Student: The target is the minor capsid protein, with this sequence: MSFKPIPKHLLIHEVIYQAPKPDDDGSMGSGELPKPQKIEHVRFTPKRKRIVKMDNTEVLTNGVLYIDAVNSKPFVNPSEDGTITFQNRKLKIVECYEVFTDQLNPHHIEVMLQ

The starting minibinder is: RFDYKKYIRYDPKFDGAYEEAIDVVEKYAGDKKKVRRKLLKIFRKAMKKAGAEPGEAAIKVFLFLQAFMHYREKLNQ

Predicted starting complex, target first:
Amino acid sequence: MSFKPIPKHLLIHEVIYQAPKPDDDGSMGSGELPKPQKIEHVRFTPKRKRIVKMDNTEVLTNGVLYIDAVNSKPFVNPSEDGTITFQNRKLKIVECYEVFTDQLNPHHIEVMLQ
Amino acid sequence: RFDYKKYIRYDPKFDGAYEEAIDVVEKYAGDKKKVRRKLLKIFRKAMKKAGAEPGEAAIKVFLFLQAFMHYREKLNQ
């Protein structure tokens, strides 16, 4: 039995994703920000809570965003330090967790937002 | 036995909810409606304690049940 995508009826939100500037690791950059892109069929769960990131630091979050590899449109693997805008609230991406089932490619992504 | 951590982002704050969920699927196997209803109650309660929107509970139930069904299918191999 293969793993099924998150049902579209649970992915009721849309967001705008703005990637961070490229080459933040010291490479020469263009200085241009990537264009914002709309991602449809996602789920944003707003609530303030403290989380522990994978590097064991604690951060205060304002929610979690679910992006499904099949049903979200487009499927984007966001970058840390990028931003998500939900209903005119601009939130910083603090961690992206790829959920692999038993597959080589992610089943979905859980994005921790601040 | 059922190792849900292979298929689900692990958060120790939800250990209690996941352990209750395992008990439900093992106890009520074969009664899909009862299992789903009980799992939704478990995860909605956990989401309320965390101050999160209840709709996330439906996603967590979906992902958990799919992982459990996959585990059961592998046992029948």

All structures and effects here come from computational prediction, with nothing measured in a lab.

What does p.Gly55Tyr do to the binder?

Tutor: Computed binding goes down. Gly55 sits in the binder's third helix and only grazes the target's Arg43. With tyrosine there, the complex cannot be predicted with confidence, so there are no new contacts to read. Glycine has no side chain, and a reasonable inference is that the site lacks room for a ring. The starting design remains the incumbent, the best so far.

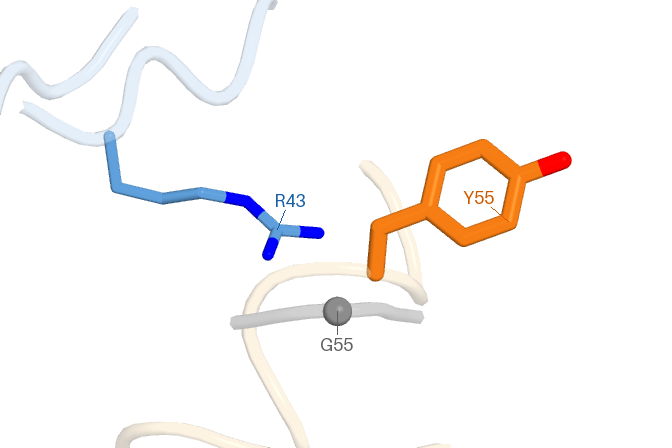
The binder's p.Gly55Tyr beside target Arg43, with the old residue in gray, the new side chain in orange and target residues in blue. The close-ups each come from a single predicted structure, whose polar contacts are dashed; the text counts only contacts that most of the models share.

Student: What about p.Glu73Asp, further along that helix?

Tutor: Predicted binding is about the same. The binder's Glu73 rests against the target's Met1 and hydrogen bonds to its backbone. Aspartate keeps the charge but is a carbon shorter, and it hardly reaches Met1. That suggests the hydrogen bond contributes little. The substitution is not kept.

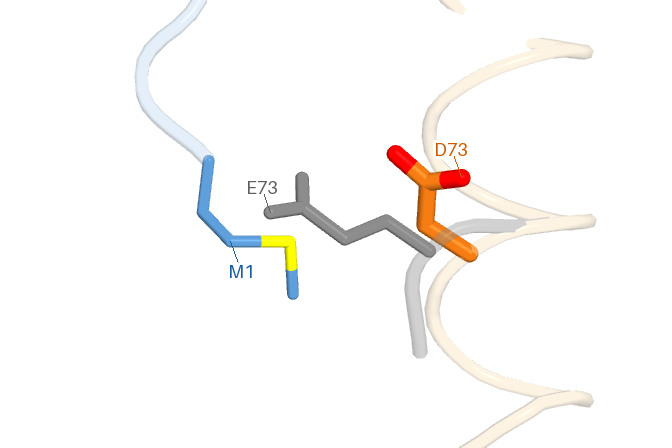
A close view of p.Glu73Asp with the target's Met1.

Student: How does the loop substitution p.Arg9Tyr fare?

Tutor: It gives a predicted loss. The binder's Arg9 lies against the target's Tyr97, Glu110 and Met112, and forms a salt bridge with Glu110. Tyrosine touches the same residues but has no positive charge to pair with the glutamate. The missing salt bridge is the likely cost, and arginine stays.

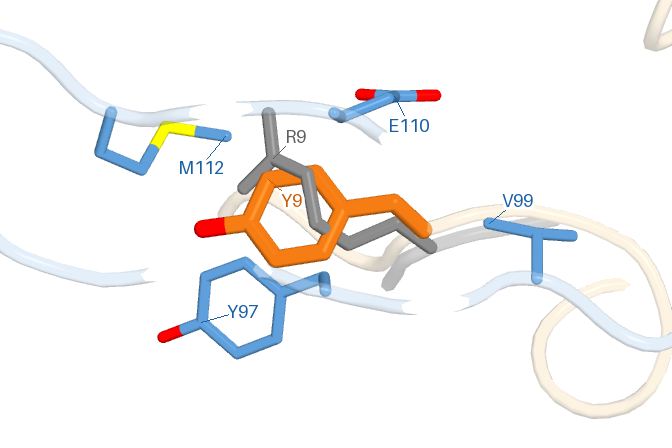
The p.Arg9Tyr site among target residues Tyr97, Val99, Glu110 and Met112.

Student: And p.Gly55Trp?

Tutor: Computed binding drops sharply. Where the binder's glycine just brushes the target's Arg43, the mutant carries the largest side chain of all, and no reliable bound arrangement emerges. Tyrosine hurts and tryptophan hurts more, which fits crowding, though neither tells us whether a small side chain would be tolerated. The incumbent keeps glycine.

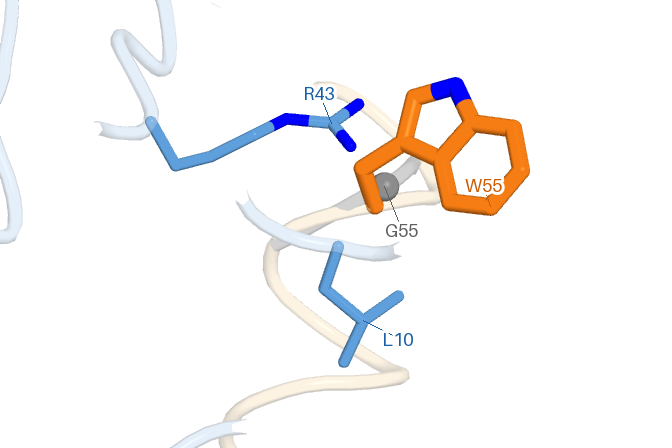
Target Leu10 and Arg43 shown around p.Gly55Trp.

Student: What happens with the charge reversal p.Glu56Lys?

Tutor: A large predicted loss. Glu56, in the binder's third helix, sits against the target's Thr45 and Tyr66 and hydrogen bonds to Tyr66. The mutant's placement is too uncertain to describe. Lysine cannot accept a hydrogen bond as glutamate does, and it may also be repelled by the target's nearby Arg43 and Lys47. Glu56 is retained.

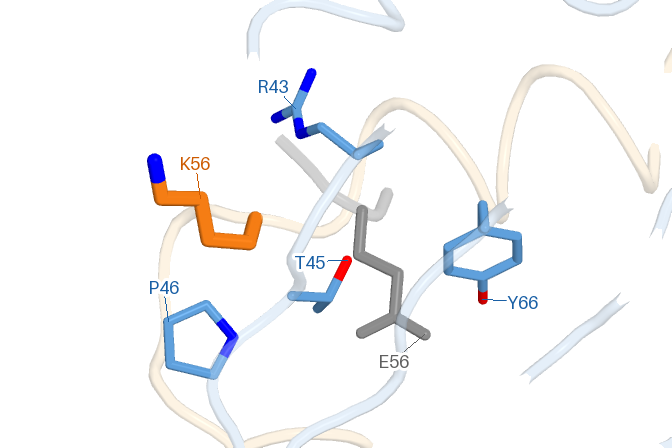
The p.Glu56Lys substitution with target Arg43, Thr45, Pro46 and Tyr66.

Student: And the charge reversal p.Lys13Glu?

Tutor: Computed binding goes up. Lys13, in a binder loop, has no lasting contact with the target, whereas glutamate forms salt bridges with the target's Lys47 and Lys49. Replacing a positive charge with a negative one beside this basic patch plausibly explains the gain. This mutant becomes the incumbent, so Glu13 is carried forward.

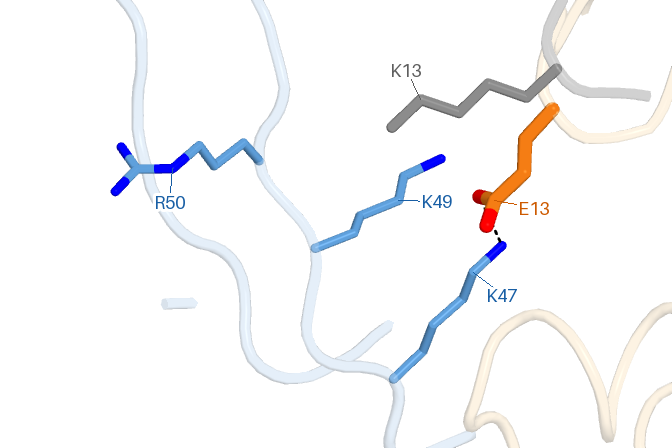
A close view of p.Lys13Glu with target Lys47, Lys49 and Arg50.

Student: What does p.Ala52Gln do on that background?

Tutor: It leaves computed binding essentially level. The binder's loop residue Ala52 leans on the target's Lys47, and the longer, polar glutamine does likewise. Next door, a hydrogen bond between the backbones of binder Glu53 and target Pro46 disappears without an evident net cost. Glutamine finds no new partner and is not adopted.

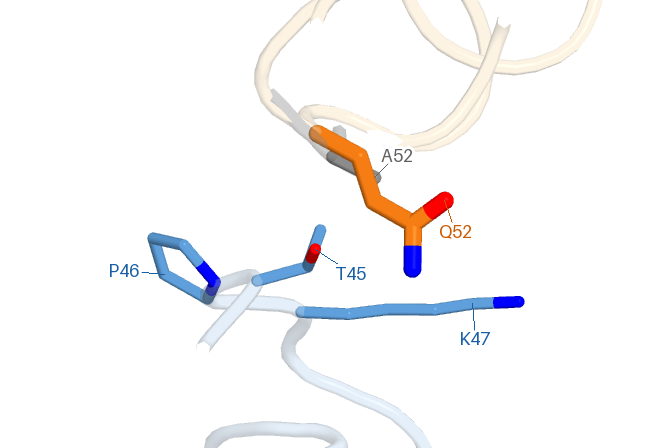
The p.Ala52Gln site alongside target Thr45, Pro46 and Lys47.

Student: How does p.Arg9Tyr behave with Glu13 present?

Tutor: Again there is a predicted loss. Tyrosine preserves contact with the target's Tyr97, Glu110 and Met112 and removes a positive charge near target Lys49, but gives up the Glu110 salt bridge.

Other contacts shift too. Binder Glu53 gains a salt bridge to target Arg43, and binder Glu56 a hydrogen bond to target Thr45. Against that, target Lys47 loses its bridge to binder Glu13 and has binder Lys60 close by, and binder His70 loses its hydrogen bond to the backbone of target Met1. The lost pairing with Glu110 is common to both backgrounds, making it the simplest explanation. Arg9 stays.

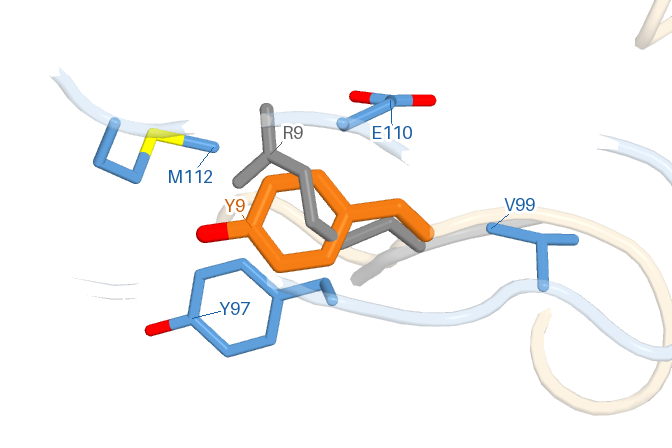
Target Tyr97, Val99, Glu110 and Met112 drawn around p.Arg9Tyr.

Student: What is the effect of p.Leu63Ala?

Tutor: Computed binding falls steeply. Leu63 projects from the binder's third helix onto the target's His108. With alanine, the prediction cannot settle on how the binder docks. Trimming leucine to a methyl group probably leaves a gap where hydrophobic bulk is needed. The incumbent stands.

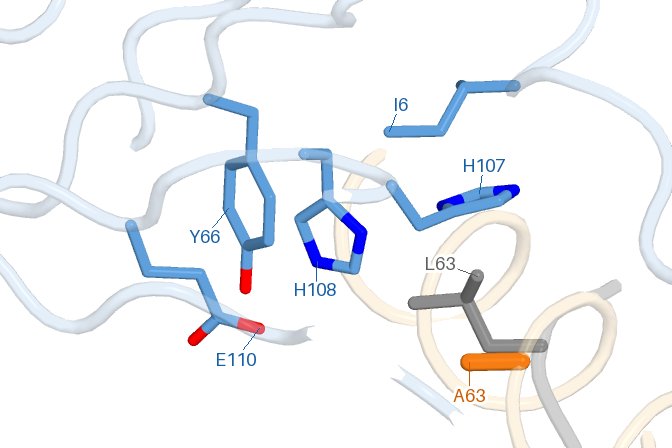
The p.Leu63Ala site with target Ile6, Tyr66, His107, His108 and Glu110.

Student: And p.Phe14Ala?

Tutor: There is no appreciable change in predicted binding. The binder's loop residue Phe14 only skims the target's Lys47, and alanine makes no consistent contact. Binder Glu13 now lies against target Lys47 and Lys49, while binder Arg9 brings its like charge near Lys47. The ring seems to do little at the interface, but removing it brings no advantage, so Phe14 remains.

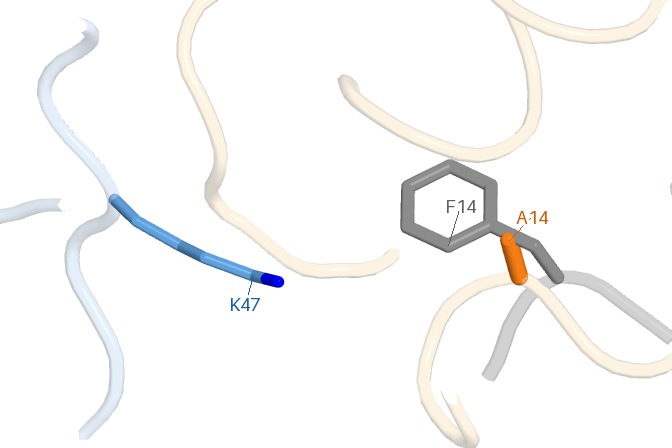
A close view of p.Phe14Ala and the target's Lys47.

Student: What comes of p.Leu63Val?

Tutor: The predicted loss is large. Valine still meets the target's His108, as leucine does, but contacts move elsewhere. The binder's Ala67 and His70 settle against target Phe3 and Asp102, respectively. Meanwhile, close contact is lost between binder Tyr7 and target Thr101 and between binder Arg9 and target Glu110, along with the backbone hydrogen bond from binder Glu53 to target Pro46. The shorter side chain may make the helix sit differently, disturbing the loops. Leucine is kept.

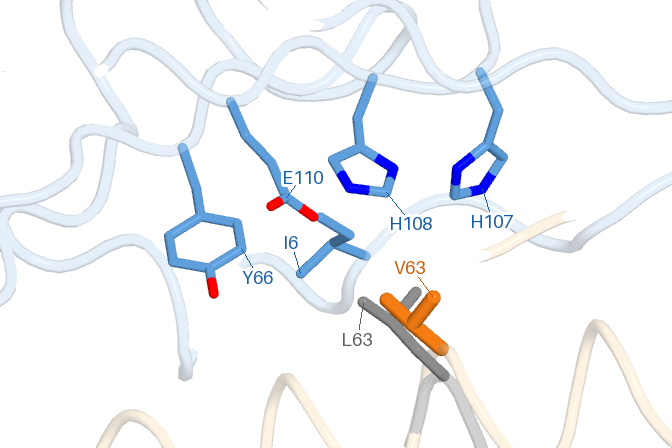
Target Ile6, Tyr66, His107, His108 and Glu110 surrounding p.Leu63Val.

Student: How about p.Gly51Asp?

Tutor: Computed binding holds steady. Gly51, in a binder loop, lightly touches the target's Lys47, but aspartate finds no stable partner. Binder Glu53 gains a salt bridge with target Arg43, while binder His70 loses its hydrogen bond to the backbone of target Met1. Merely adding an acid near the basic patch appears insufficient, and the substitution is left behind.

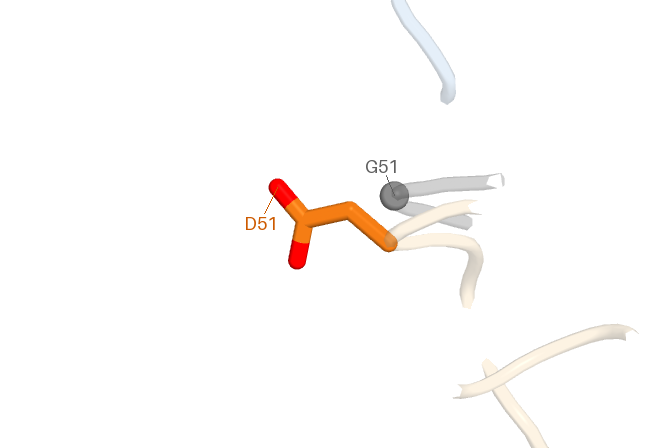
The p.Gly51Asp site, with no target residue near enough to be drawn.

Student: What does p.Gly16Lys do?

Tutor: It brings a large predicted gain. Position 16 is in the binder's first helix, and neither glycine nor lysine there keeps contact with the target. The differences lie elsewhere: binder Lys6 now rests against target Thr101, their backbones hydrogen bonded, and the backbone of binder Ala50 hydrogen bonds to target Lys47. Binder Ala52 leaves Lys47, and hydrogen bonds vanish between binder Glu53 and target Pro46 and between binder Glu56 and target Tyr66.

These exchanges do not clearly explain so large an effect. Lysine favors a helix more than glycine does, so it may steady this segment and reposition the preceding loop. The mutant is the new incumbent, carrying Glu13 and Lys16.

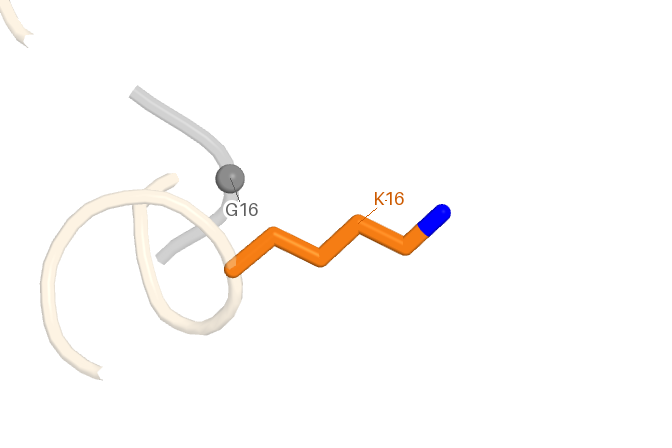
A close view of p.Gly16Lys, with no target residue within drawing range.

Student: How does p.Asp11His compare with that incumbent?

Tutor: The two are about equal in predicted binding. Asp11, in a binder loop, forms a salt bridge with the target's Lys49, which histidine only brushes. The hydrogen bond from binder Ala50's backbone to target Lys47 also goes. Perhaps the bridge is dispensable because binder Glu13 engages the same lysine. Asp11 stays.

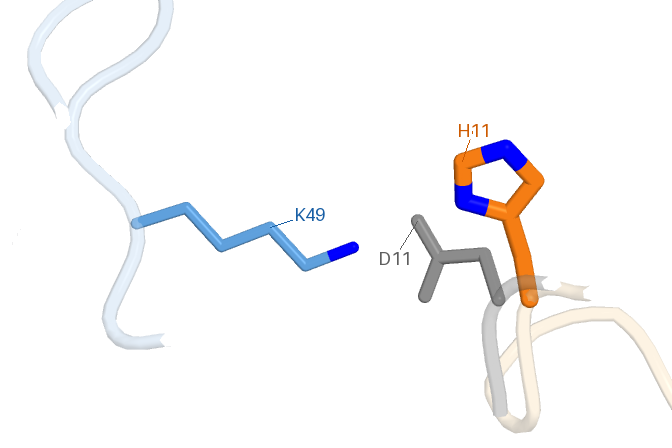
The p.Asp11His substitution beside target Lys49.

Student: And p.Glu73Ile?

Tutor: Computed binding scarcely moves. In this incumbent, Glu73 simply rests against the target's Met1. The branched, nonpolar isoleucine does not maintain that contact, which again suggests that this end of the helix contributes little. The incumbent is unchanged.

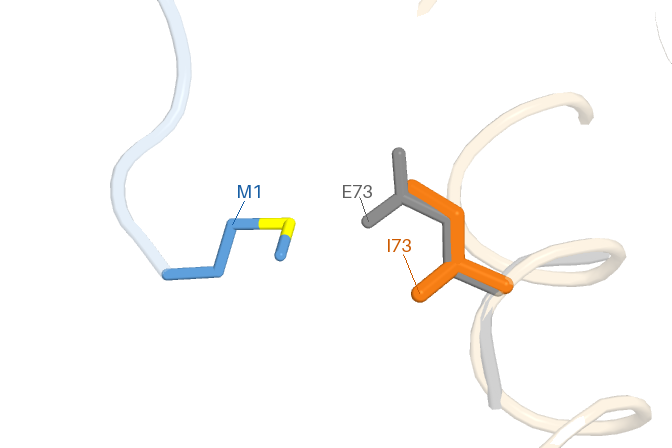
Target Met1 shown with p.Glu73Ile.

Student: What happens with p.Leu63Ile?

Tutor: There is neither a clear predicted gain nor a loss. The binder's Leu63 now contacts the target's Tyr66 as well as His108, and isoleucine preserves both. It branches like valine but matches leucine in size, so sufficient hydrophobic volume could account for all the results here, although alanine and valine appear on an earlier background. Leucine carries on.

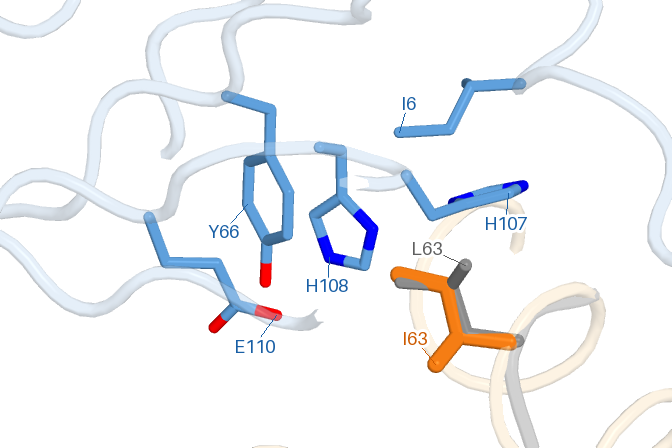
The p.Leu63Ile site among target Ile6, Tyr66, His107, His108 and Glu110.

Student: What about p.Glu73Trp?

Tutor: Predicted binding is much the same. Tryptophan lies against the target's Met1, as glutamate does. With a shorter acid, a branched hydrophobe and a large aromatic all making little difference, binder position 73 looks permissive. Glutamate remains.

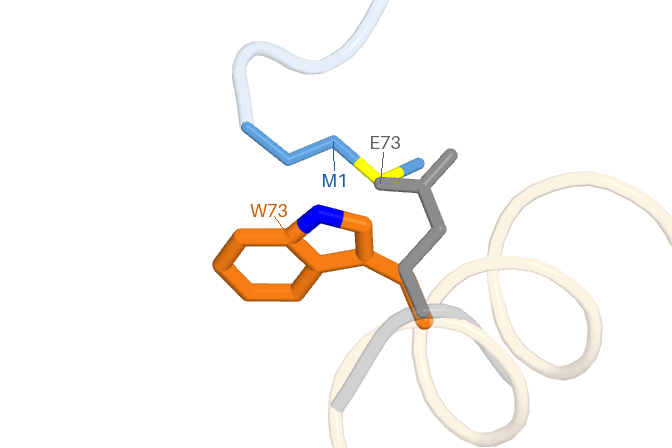
A close view of p.Glu73Trp next to target Met1.

Student: How does p.Tyr7Asn turn out?

Tutor: It is roughly neutral for computed binding. The binder's loop residue Tyr7 contacts the target's Phe3, Thr101 and Asp102, with a hydrogen bond to Asp102. The smaller asparagine retains only the Phe3 contact. The contacts do not explain why giving up the rest costs so little. Tyr7 stays.

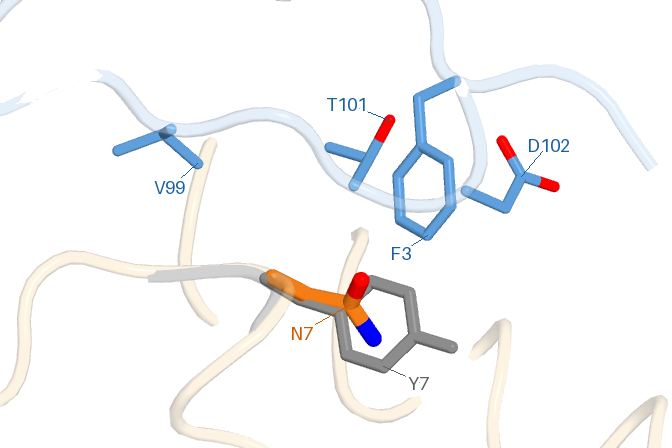
The p.Tyr7Asn site with target Phe3, Val99, Thr101 and Asp102.

Student: Which design is best overall?

Tutor: The one carrying p.Lys13Glu + p.Gly16Lys. Its computed binding is far above the starting design's, and its interface is predicted with confidence. Its sequence is: RFDYKKYIRYDPEFDKAYEEAIDVVEKYAGDKKKVRRKLLKIFRKAMKKAGAEPGEAAIKVFLFLQAFMHYREKLNQ

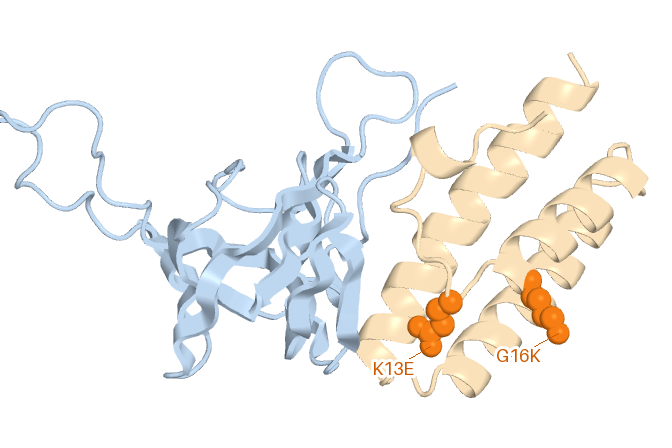
The whole final complex, with the target in pale blue, the binder in pale orange and the side chains of p.Lys13Glu + p.Gly16Lys as orange spheres.

Student: So what does this target want from a binder?

Tutor: The predictions favor a closely fitting helix supported by charged loops. On that helix, binder position 63 does best with a leucine-sized hydrophobe against target Tyr66 and His108. Glycine is preferred to aromatics at 55, and glutamate to lysine at 56, where it ends up bridging to target Lys47.

The binder's Ala58, Ile59 and Phe62 cover a largely nonpolar surface that includes target Ile6, Pro7 and Leu10. Binder Gln66 and His70 flank target Phe3 and hydrogen bond to the target's Lys4 backbone and Asp102, respectively. No mutant alters these positions, so their importance is inferred from the modelled structure alone.

In the binder's loops, the predictions favor arginine at 9, paired with target Glu110, and glutamate at 13, paired with target Lys47 and Lys49. Away from direct contact, they strongly prefer lysine to glycine at binder position 16, possibly for its effect on the helix. Binder positions 7, 11, 14, 51, 52 and 73 tolerate the substitutions tried, without predicted benefit. The binder changes to avoid, going by the predictions, are bulky rings at 55, lysine at 56, a smaller side chain at 63 and trading the charge at 9 for tyrosine.